Student: An arginine on a strand of this target, a DsrE family protein from a Theionarchaea archaeon, stands out: two binder aspartates pair with it.

The target is MRIGIMLLTGPYQCESSDTVLHVVEAFLRKGHIVEGVFLFMDGVYNMNKYVNPSGERSIVELMDRVGERVPITACSACAQFRGMKKEFSTKNITLGGLGDLVRLMQKCDRFLVFGG

The starting binder is GLPEEFLRALRRFRASGGSDGPSELIDRVLDKNLAFLRIPPGASREEIRELARAAFAAADDDNEEEDEELIDILAEAASQ

The predicted pose of the binder on its target:
């Protein structure tokens, strides 16, 4: 089955980033295709390498590791509204827009939205 | 529902930078028989199962066994 994911909230804001990390791994392990993850609104904070509080598990590094296996796109306009520069992004997450989201959704059988 | 809130977010986002609005992009998404599921923070296992079954039934693509596998994964992940 082909699955697309949207994440609306940042790391440590609620459990949704952790849920996405878990379900992507579980979907891949069960032989499903994760077509991509789209970081939207506050979800763009999951790409920001400077969000790395001491004493906490690094969600941004874990999300970047998922980006090695699954395309992850962060909304460029959402990042701009939040004062994020392109160099804030981790290695395996790309900036993109609404067209990338539509193309992702068109590939999927199921589309899951977390957060919000 | 989930599609309404999602479409509202897309329209608001598009309006900040669009010319005639996002209708073509949204129309292409709406024409696809795509099951949308929004999982709110703090949803219980039972709430997730109910939401996911309703959302995935809308696809009407005879994937009931695979859907139950996805639902089980989603419900367990949300409980931590």
């Amino acid at each position: 089955m082909r699955i697309g994911i949207m994440l609306l909230t940042g790391p440590y804001q609620c459990e949704s980033s952790d849920t996405v990390l878990h379900v992507v791994e579980a979907f891949l392990r069960k032989g499903h295709i994760v077509e991509g993850v789209f970081l939207f609104m506050d979800g763009v904070y999951n790409m920001n390498k400077y969000v790395n509080p001491s004493g906490e598990r690094s969600i941004v590094e874990l999300m970047d590791r998922v980006g090695e296996r699954v395309p992850i796109t962060a909304c460029s306009a959402c990042a701009q509204f939040r004062g994020m520069k392109k160099e804030f992004s981790t290695k395996n997450i790309t900036l993109g827009g609404l067209g990338d989201l539509v193309r992702l959704m068109q590939k999927c059988d199921r589309f899951l939205v977390f957060g919000g | 529902g989930l599609p309404e809130e999602f479409l509202r977010a897309l329209r608001r986002f598009r309006a900040s930078g669009g010319s005639d609005g996002p209708s073509e992009l949204i129309d292409r998404v709406l024409d696809k028989n795509l099951a949308f599921l929004r999982i709110p923070p703090g949803a219980s296992r039972e709430e997730i199962r109910e939401l996911a079954r309703a959302a995935f039934a809308a696809a009407d693509d005879d994937n009931e066994e695979e859907d139950e596998e996805l639902i089980d994964i989603l419900a367990e992940a949300a409980s931590q």

How does the binder sit?

Tutor: Its strand pairs with that target strand, with helices covering hydrophobic patches on either side. All structures and outcomes here are computed predictions, unchecked by experiment. Each step makes substitutions in the baseline, the best binder so far.

Student: Is binding worse or better with N63D and L70I?

Tutor: Neither; it is predicted to be about unchanged, so the baseline stays. Loop residue 63 loses its contact with target Met1. In the fourth helix, Ile70 meets target Met1, Ile3, Phe27 and His32, just as leucine does.

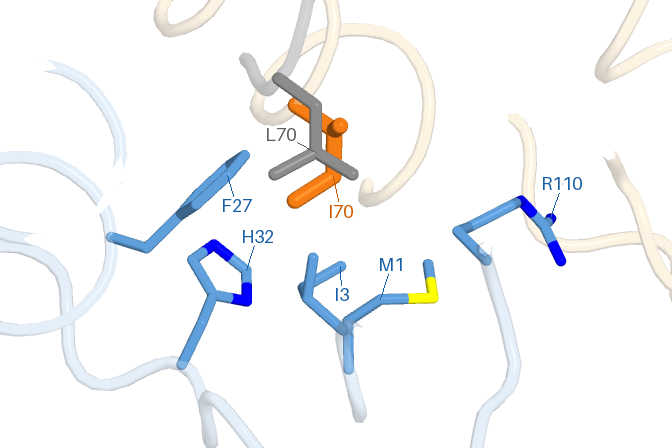
L70I beside target Met1, Ile3, Phe27, His32 and Arg110, with the old side chain gray, the new orange and target residues blue. Only one of the repeated predictions is pictured each time, with dashes for its possible hydrogen bonds; the discussion ignores those that don't recur across predictions.

Student: Give me a call on D67Y with A77L: keep, cut, or indifferent?

Tutor: Cut; predicted binding worsens sharply, with no reliable pose. Both lie in the fourth helix. Tyrosine cannot replace Asp67's salt bridge to target Arg110, and Ala77 only grazes target Thr19, His22 and Val23. Either larger side chain might crowd the interface.

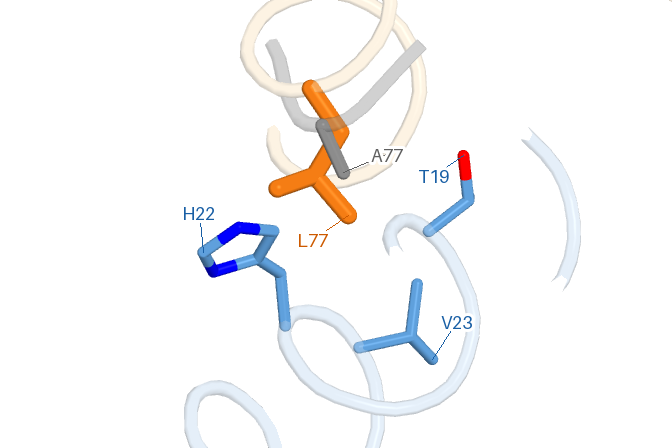
A77L near target Thr19, His22 and Val23.

Student: Where does D67Q with L74F land relative to the baseline?

Tutor: Far below it in the predictions, again without a dependable pose. Glutamine removes the charge at 67. Leu74 nestles against target Phe27, Leu112 and Phe114, where a rigid ring may not fit, though the two effects cannot be separated.

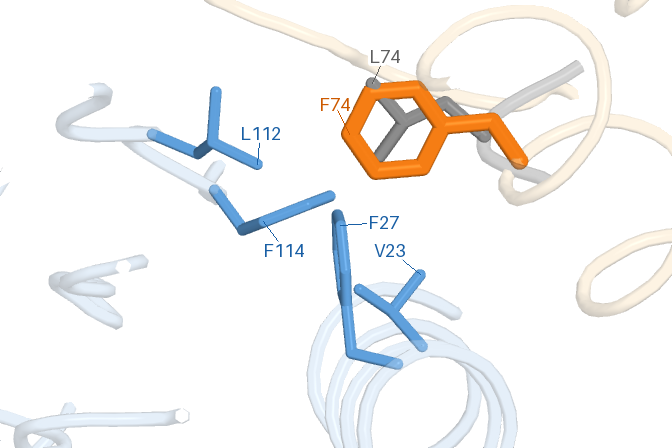
L74F among target Val23, Phe27, Leu112 and Phe114.

Student: Would S16T and D67A strengthen the grip?

Tutor: No, predicted binding stays roughly where it is, and neither is kept. Thr16, in the first helix, picks up target Phe81, while Ala67 hardly reaches target Arg110. That salt bridge seems dispensable here, so its loss alone probably doesn't explain the two collapses.

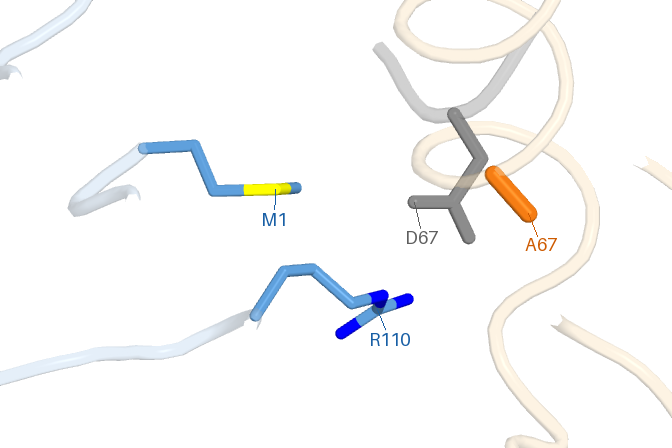
D67A near target Met1 and Arg110.

Student: Worse or better with I39V and L70I?

Tutor: Better, as modelled, and this becomes the baseline. Just past the binder's strand, Val39 keeps the backbone hydrogen bond to target Val113 and the packing against Phe114. Ile70 also keeps its partners, so the contacts don't explain the gain. L70I's earlier neutral pairing hints at valine without isolating it.

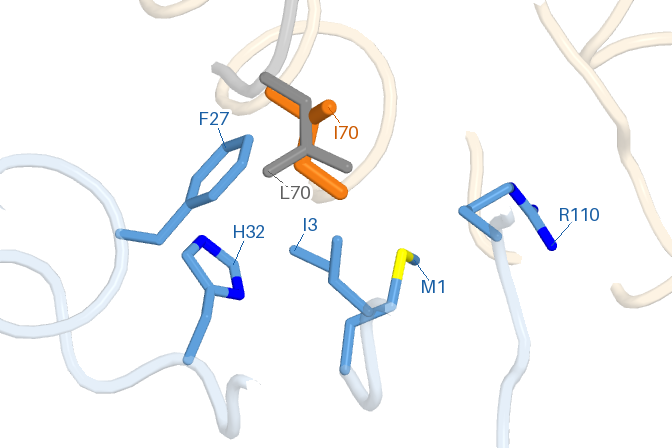
L70I against target Met1, Ile3, Phe27, His32 and Arg110.

Student: Keep or cut L2W with A35L?

Tutor: Cut; computed binding worsens. Near the binder's N-terminus, Trp2 touches target Met105 as leucine does. On the strand, Leu35 stays hydrogen-bonded to target Phe111 but packs against Leu112 instead of Arg110. Binder Phe56 loses Leu112, so perhaps the leucine displaces it.

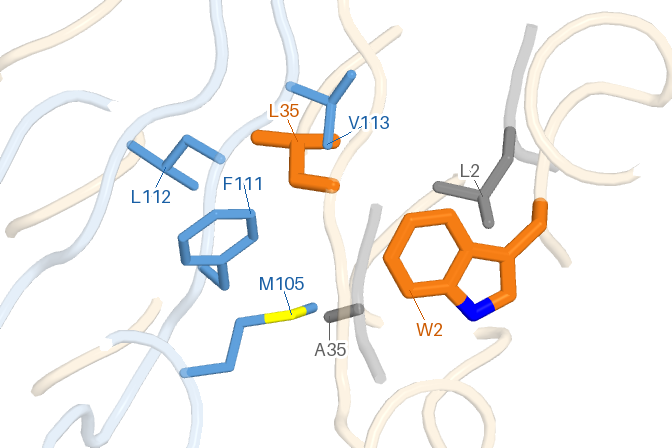
A35L and L2W with target Met105, Phe111, Leu112 and Val113, the old binder overlaid on the new pose.

Student: Where does V39M with D67A land?

Tutor: Below the baseline, by prediction. Met39 retains target Val113 and Phe114, but nearby binder Pro41 loses target Gly115, and Ala67 gives up its salt bridge. Since D67A is tolerated alongside S16T, I suspect the longer methionine.

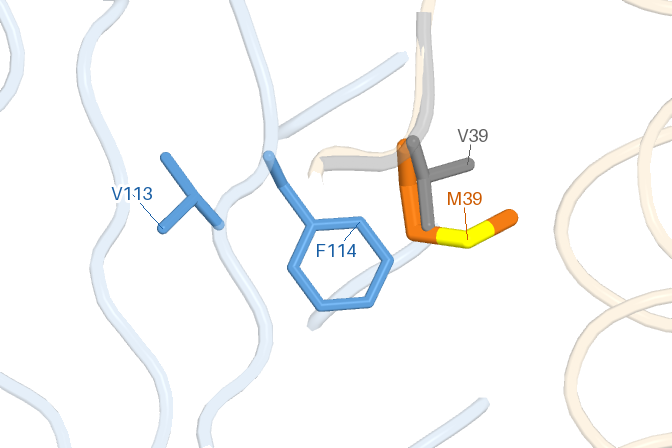
V39M beside target Val113 and Phe114.

Student: Would L10Y and V39K tighten the grip?

Tutor: No, they are expected to weaken it. Tyr10, in the first helix, rests on target Leu98, which leucine only brushes. Lys39 forms a salt bridge with target Glu15 but loses the Val113 backbone bond and Phe114 packing. The new charge pair seemingly cannot repay those losses.

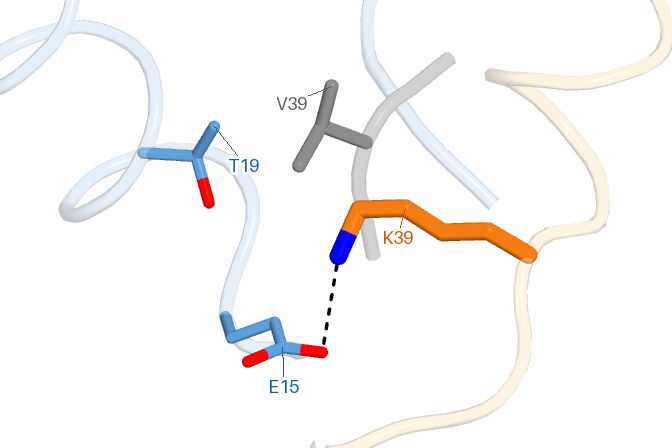
V39K near target Glu15 and Thr19, the old binder overlaid on the new pose.

Student: Is binding worse or better with L10I and Q80N?

Tutor: Neither, as predicted, so the baseline stands. Ile10 skims target Leu98 and Val102 like leucine, and the shorter Asn80, at the binder's tail, drops a faint contact with target His22. Both look peripheral.

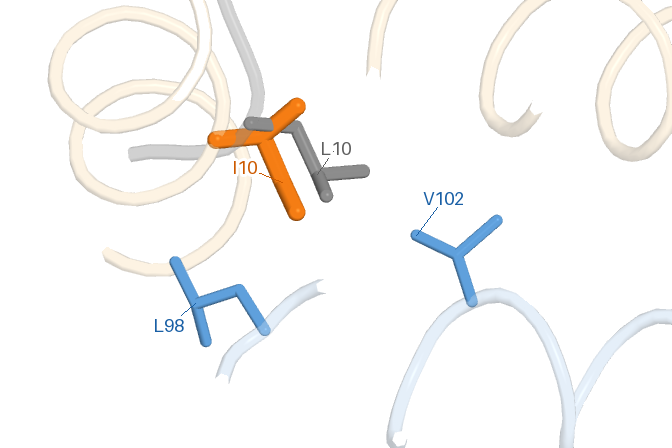
L10I near target Leu98 and Val102.

Student: Your call on R38V with E69Q?

Tutor: Indifferent; modelled binding is flat, and neither is adopted. Strand residue 38 loses its hydrogen bond to target Gly115's backbone and most contact with Val113. In the fourth helix, Gln69 gives up target Lys30 and the hydrogen bond to His32. These contacts appear expendable, though binder Gln80's new bond to target His22 may compensate.

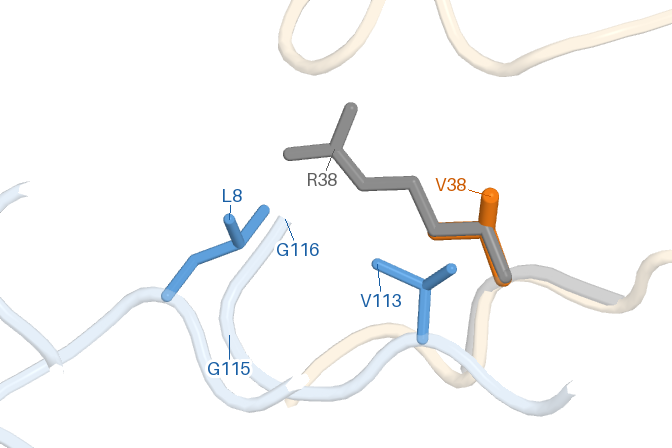
R38V with target Leu8, Val113, Gly115 and Gly116.

Student: Where does R38K with F56H land?

Tutor: Far below the baseline; the prediction finds no convincing pose. Phe56, in the third helix, covers target Arg110 and Leu112, and histidine is smaller and more polar. With valine tolerated at 38, histidine is the likelier cause.

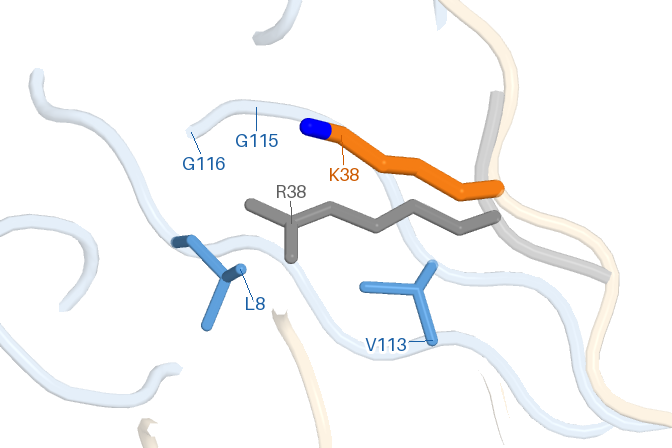
R38K with target Leu8, Val113, Gly115 and Gly116.

Student: Would F36R and I73K strengthen binding?

Tutor: No, predicted binding falls steeply, and the pose becomes uncertain. Strand residue Phe36 lies against target Phe111 and Val113, and fourth-helix Ile73 against target Ala26 and Phe27. Both substitutions put charge on hydrophobic surfaces, where shedding water is probably costly.

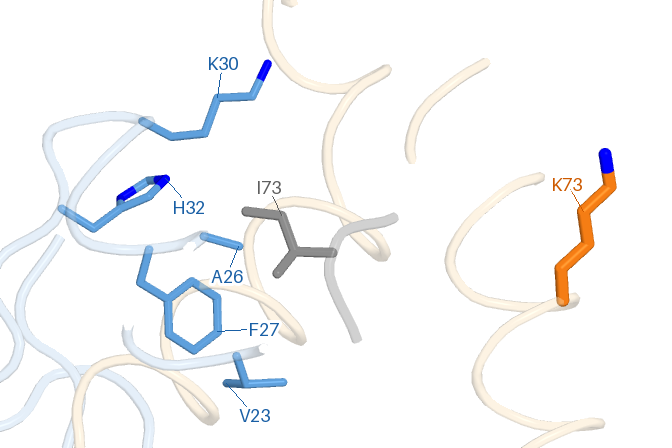
I73K near target Val23, Ala26, Phe27, Lys30 and His32, the variant overlaid on the earlier pose.

Student: Worse or better with L25R and E65D?

Tutor: Neither; computed binding is about the same, so the baseline holds. In the second helix, Arg25 loses target Val102 but still touches Arg103 despite their like charges, perhaps because water can reach them. Residue 65 has no lasting target contact either way.

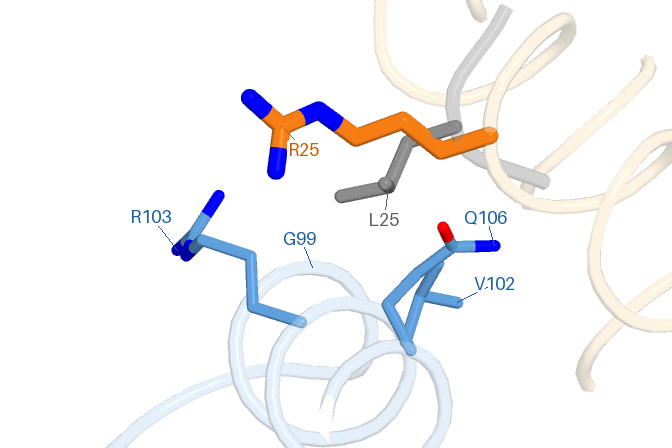
L25R near target Gly99, Val102, Arg103 and Gln106.

Student: Keep or cut F6W with R28Q?

Tutor: Keep; predicted binding improves, giving a new baseline. In the second helix, Gln28 hydrogen-bonds to target Gln106, which arginine scarcely reaches. In the first, Trp6 retains target Met6 but loses Phe40, Leu101 and Met105. The new bond may help, but neither substitution appears alone.

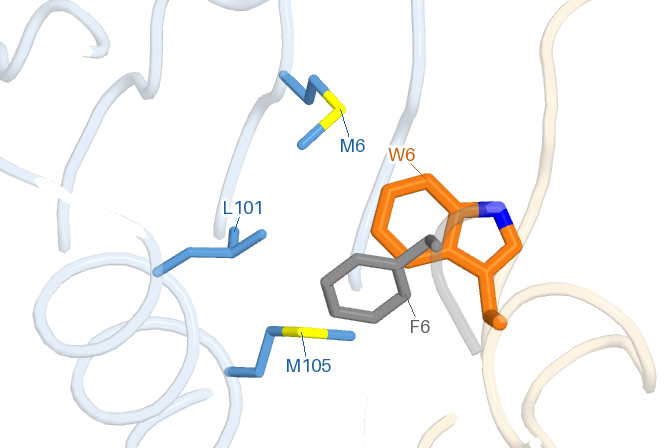
F6W with target Met6, Leu101 and Met105, the old binder overlaid on the new pose.

Student: Where does L34V with A35I land?

Tutor: Below the baseline, as computed. Leu34, just before the strand, spans target Met105 and Cys108 through Phe111; valine only grazes Met105 and Phe111. Binder Lys32 also loses its bond to target Gln106's backbone. Ile35 preserves alanine's contacts, which points toward the shortened residue 34.

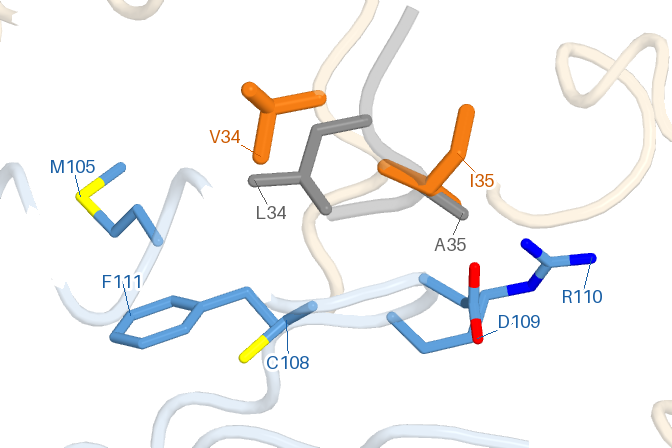
L34V and A35I with target Met105, Cys108, Asp109, Arg110 and Phe111.

Student: Would L34Y and F56W strengthen the grip?

Tutor: No, the modelled grip weakens. Trp56 still covers target Arg110 and Leu112, but Tyr34 makes no stable target contact. With valine also losing contacts there, that niche seems to suit leucine's size and shape.

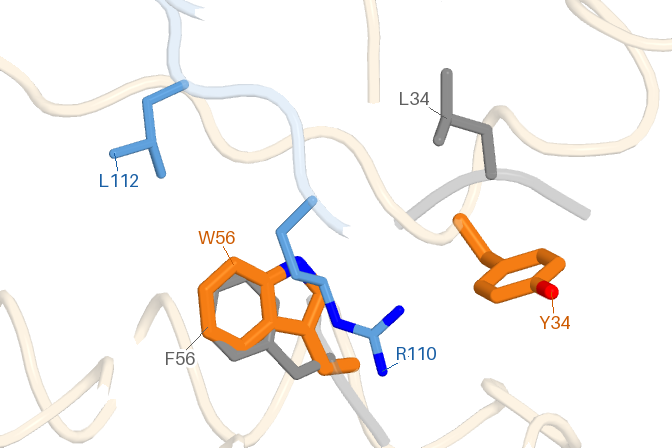
L34Y and F56W with target Arg110 and Leu112, the old binder overlaid on the new pose.

Student: Is binding worse or better with F36Y and I70L?

Tutor: Better, by prediction, and both are kept. Tyr36 retains the ring's contacts with target Phe111 and Val113. The restored Leu70 keeps isoleucine's partners and adds target Arg110, while binder Trp6 gains target Phe40. Closer packing may be responsible, but the credit cannot be divided.

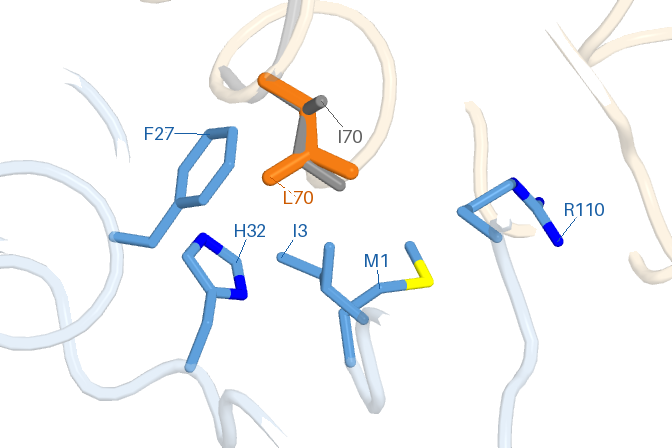
I70L against target Met1, Ile3, Phe27, His32 and Arg110.

Student: Which design is best overall?

Tutor: That one, carrying F6W, R28Q, F36Y and I39V. It is predicted to bind far better than the start, with a confidently modelled interface.

Its sequence is GLPEEWLRALRRFRASGGSDGPSELIDQVLDKNLAYLRVPPGASREEIRELARAAFAAADDDNEEEDEELIDILAEAASQ

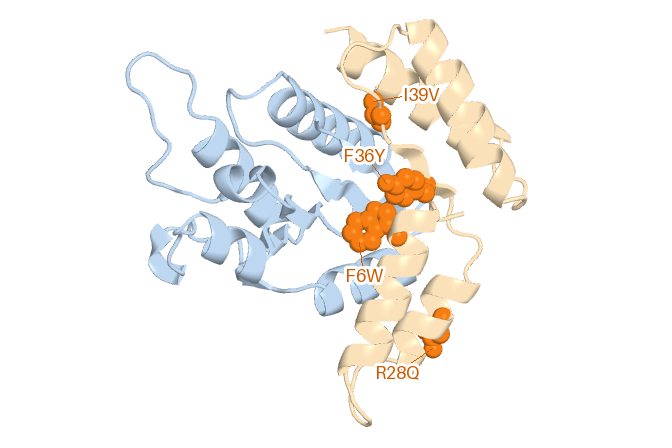
The final complex, target pale blue and binder pale orange, with side chains that differ from the start as orange spheres.

Student: So what does this target want?

Tutor: The predictions favor backbone pairing from binder residues 35, 37 and 39 to target Phe111 and Val113, with leucine at 34, alanine at 35, an aromatic at 36 and a compact valine at 39.

On one flank, they favor hydrophobic Leu70, Ile73 and Leu74 around target Phe27, and Phe56 over target Arg110 and Leu112. On the other, Trp6 covers target Met6, Phe40 and Leu101, and Val29 covers Val102 and Met105. Glutamine at 28 accompanies a gain, though its hydrogen bond isn't evident in the final model. Binder Asp61 and Asp67 pair with target Arg110, but the latter's charge seems optional, as does arginine at 38.

Though substitutions always come in pairs, the predictions argue against charge at 36 or 73, histidine at 56, long side chains at 39, resizing 34, and added bulk at 35, 74 or 77.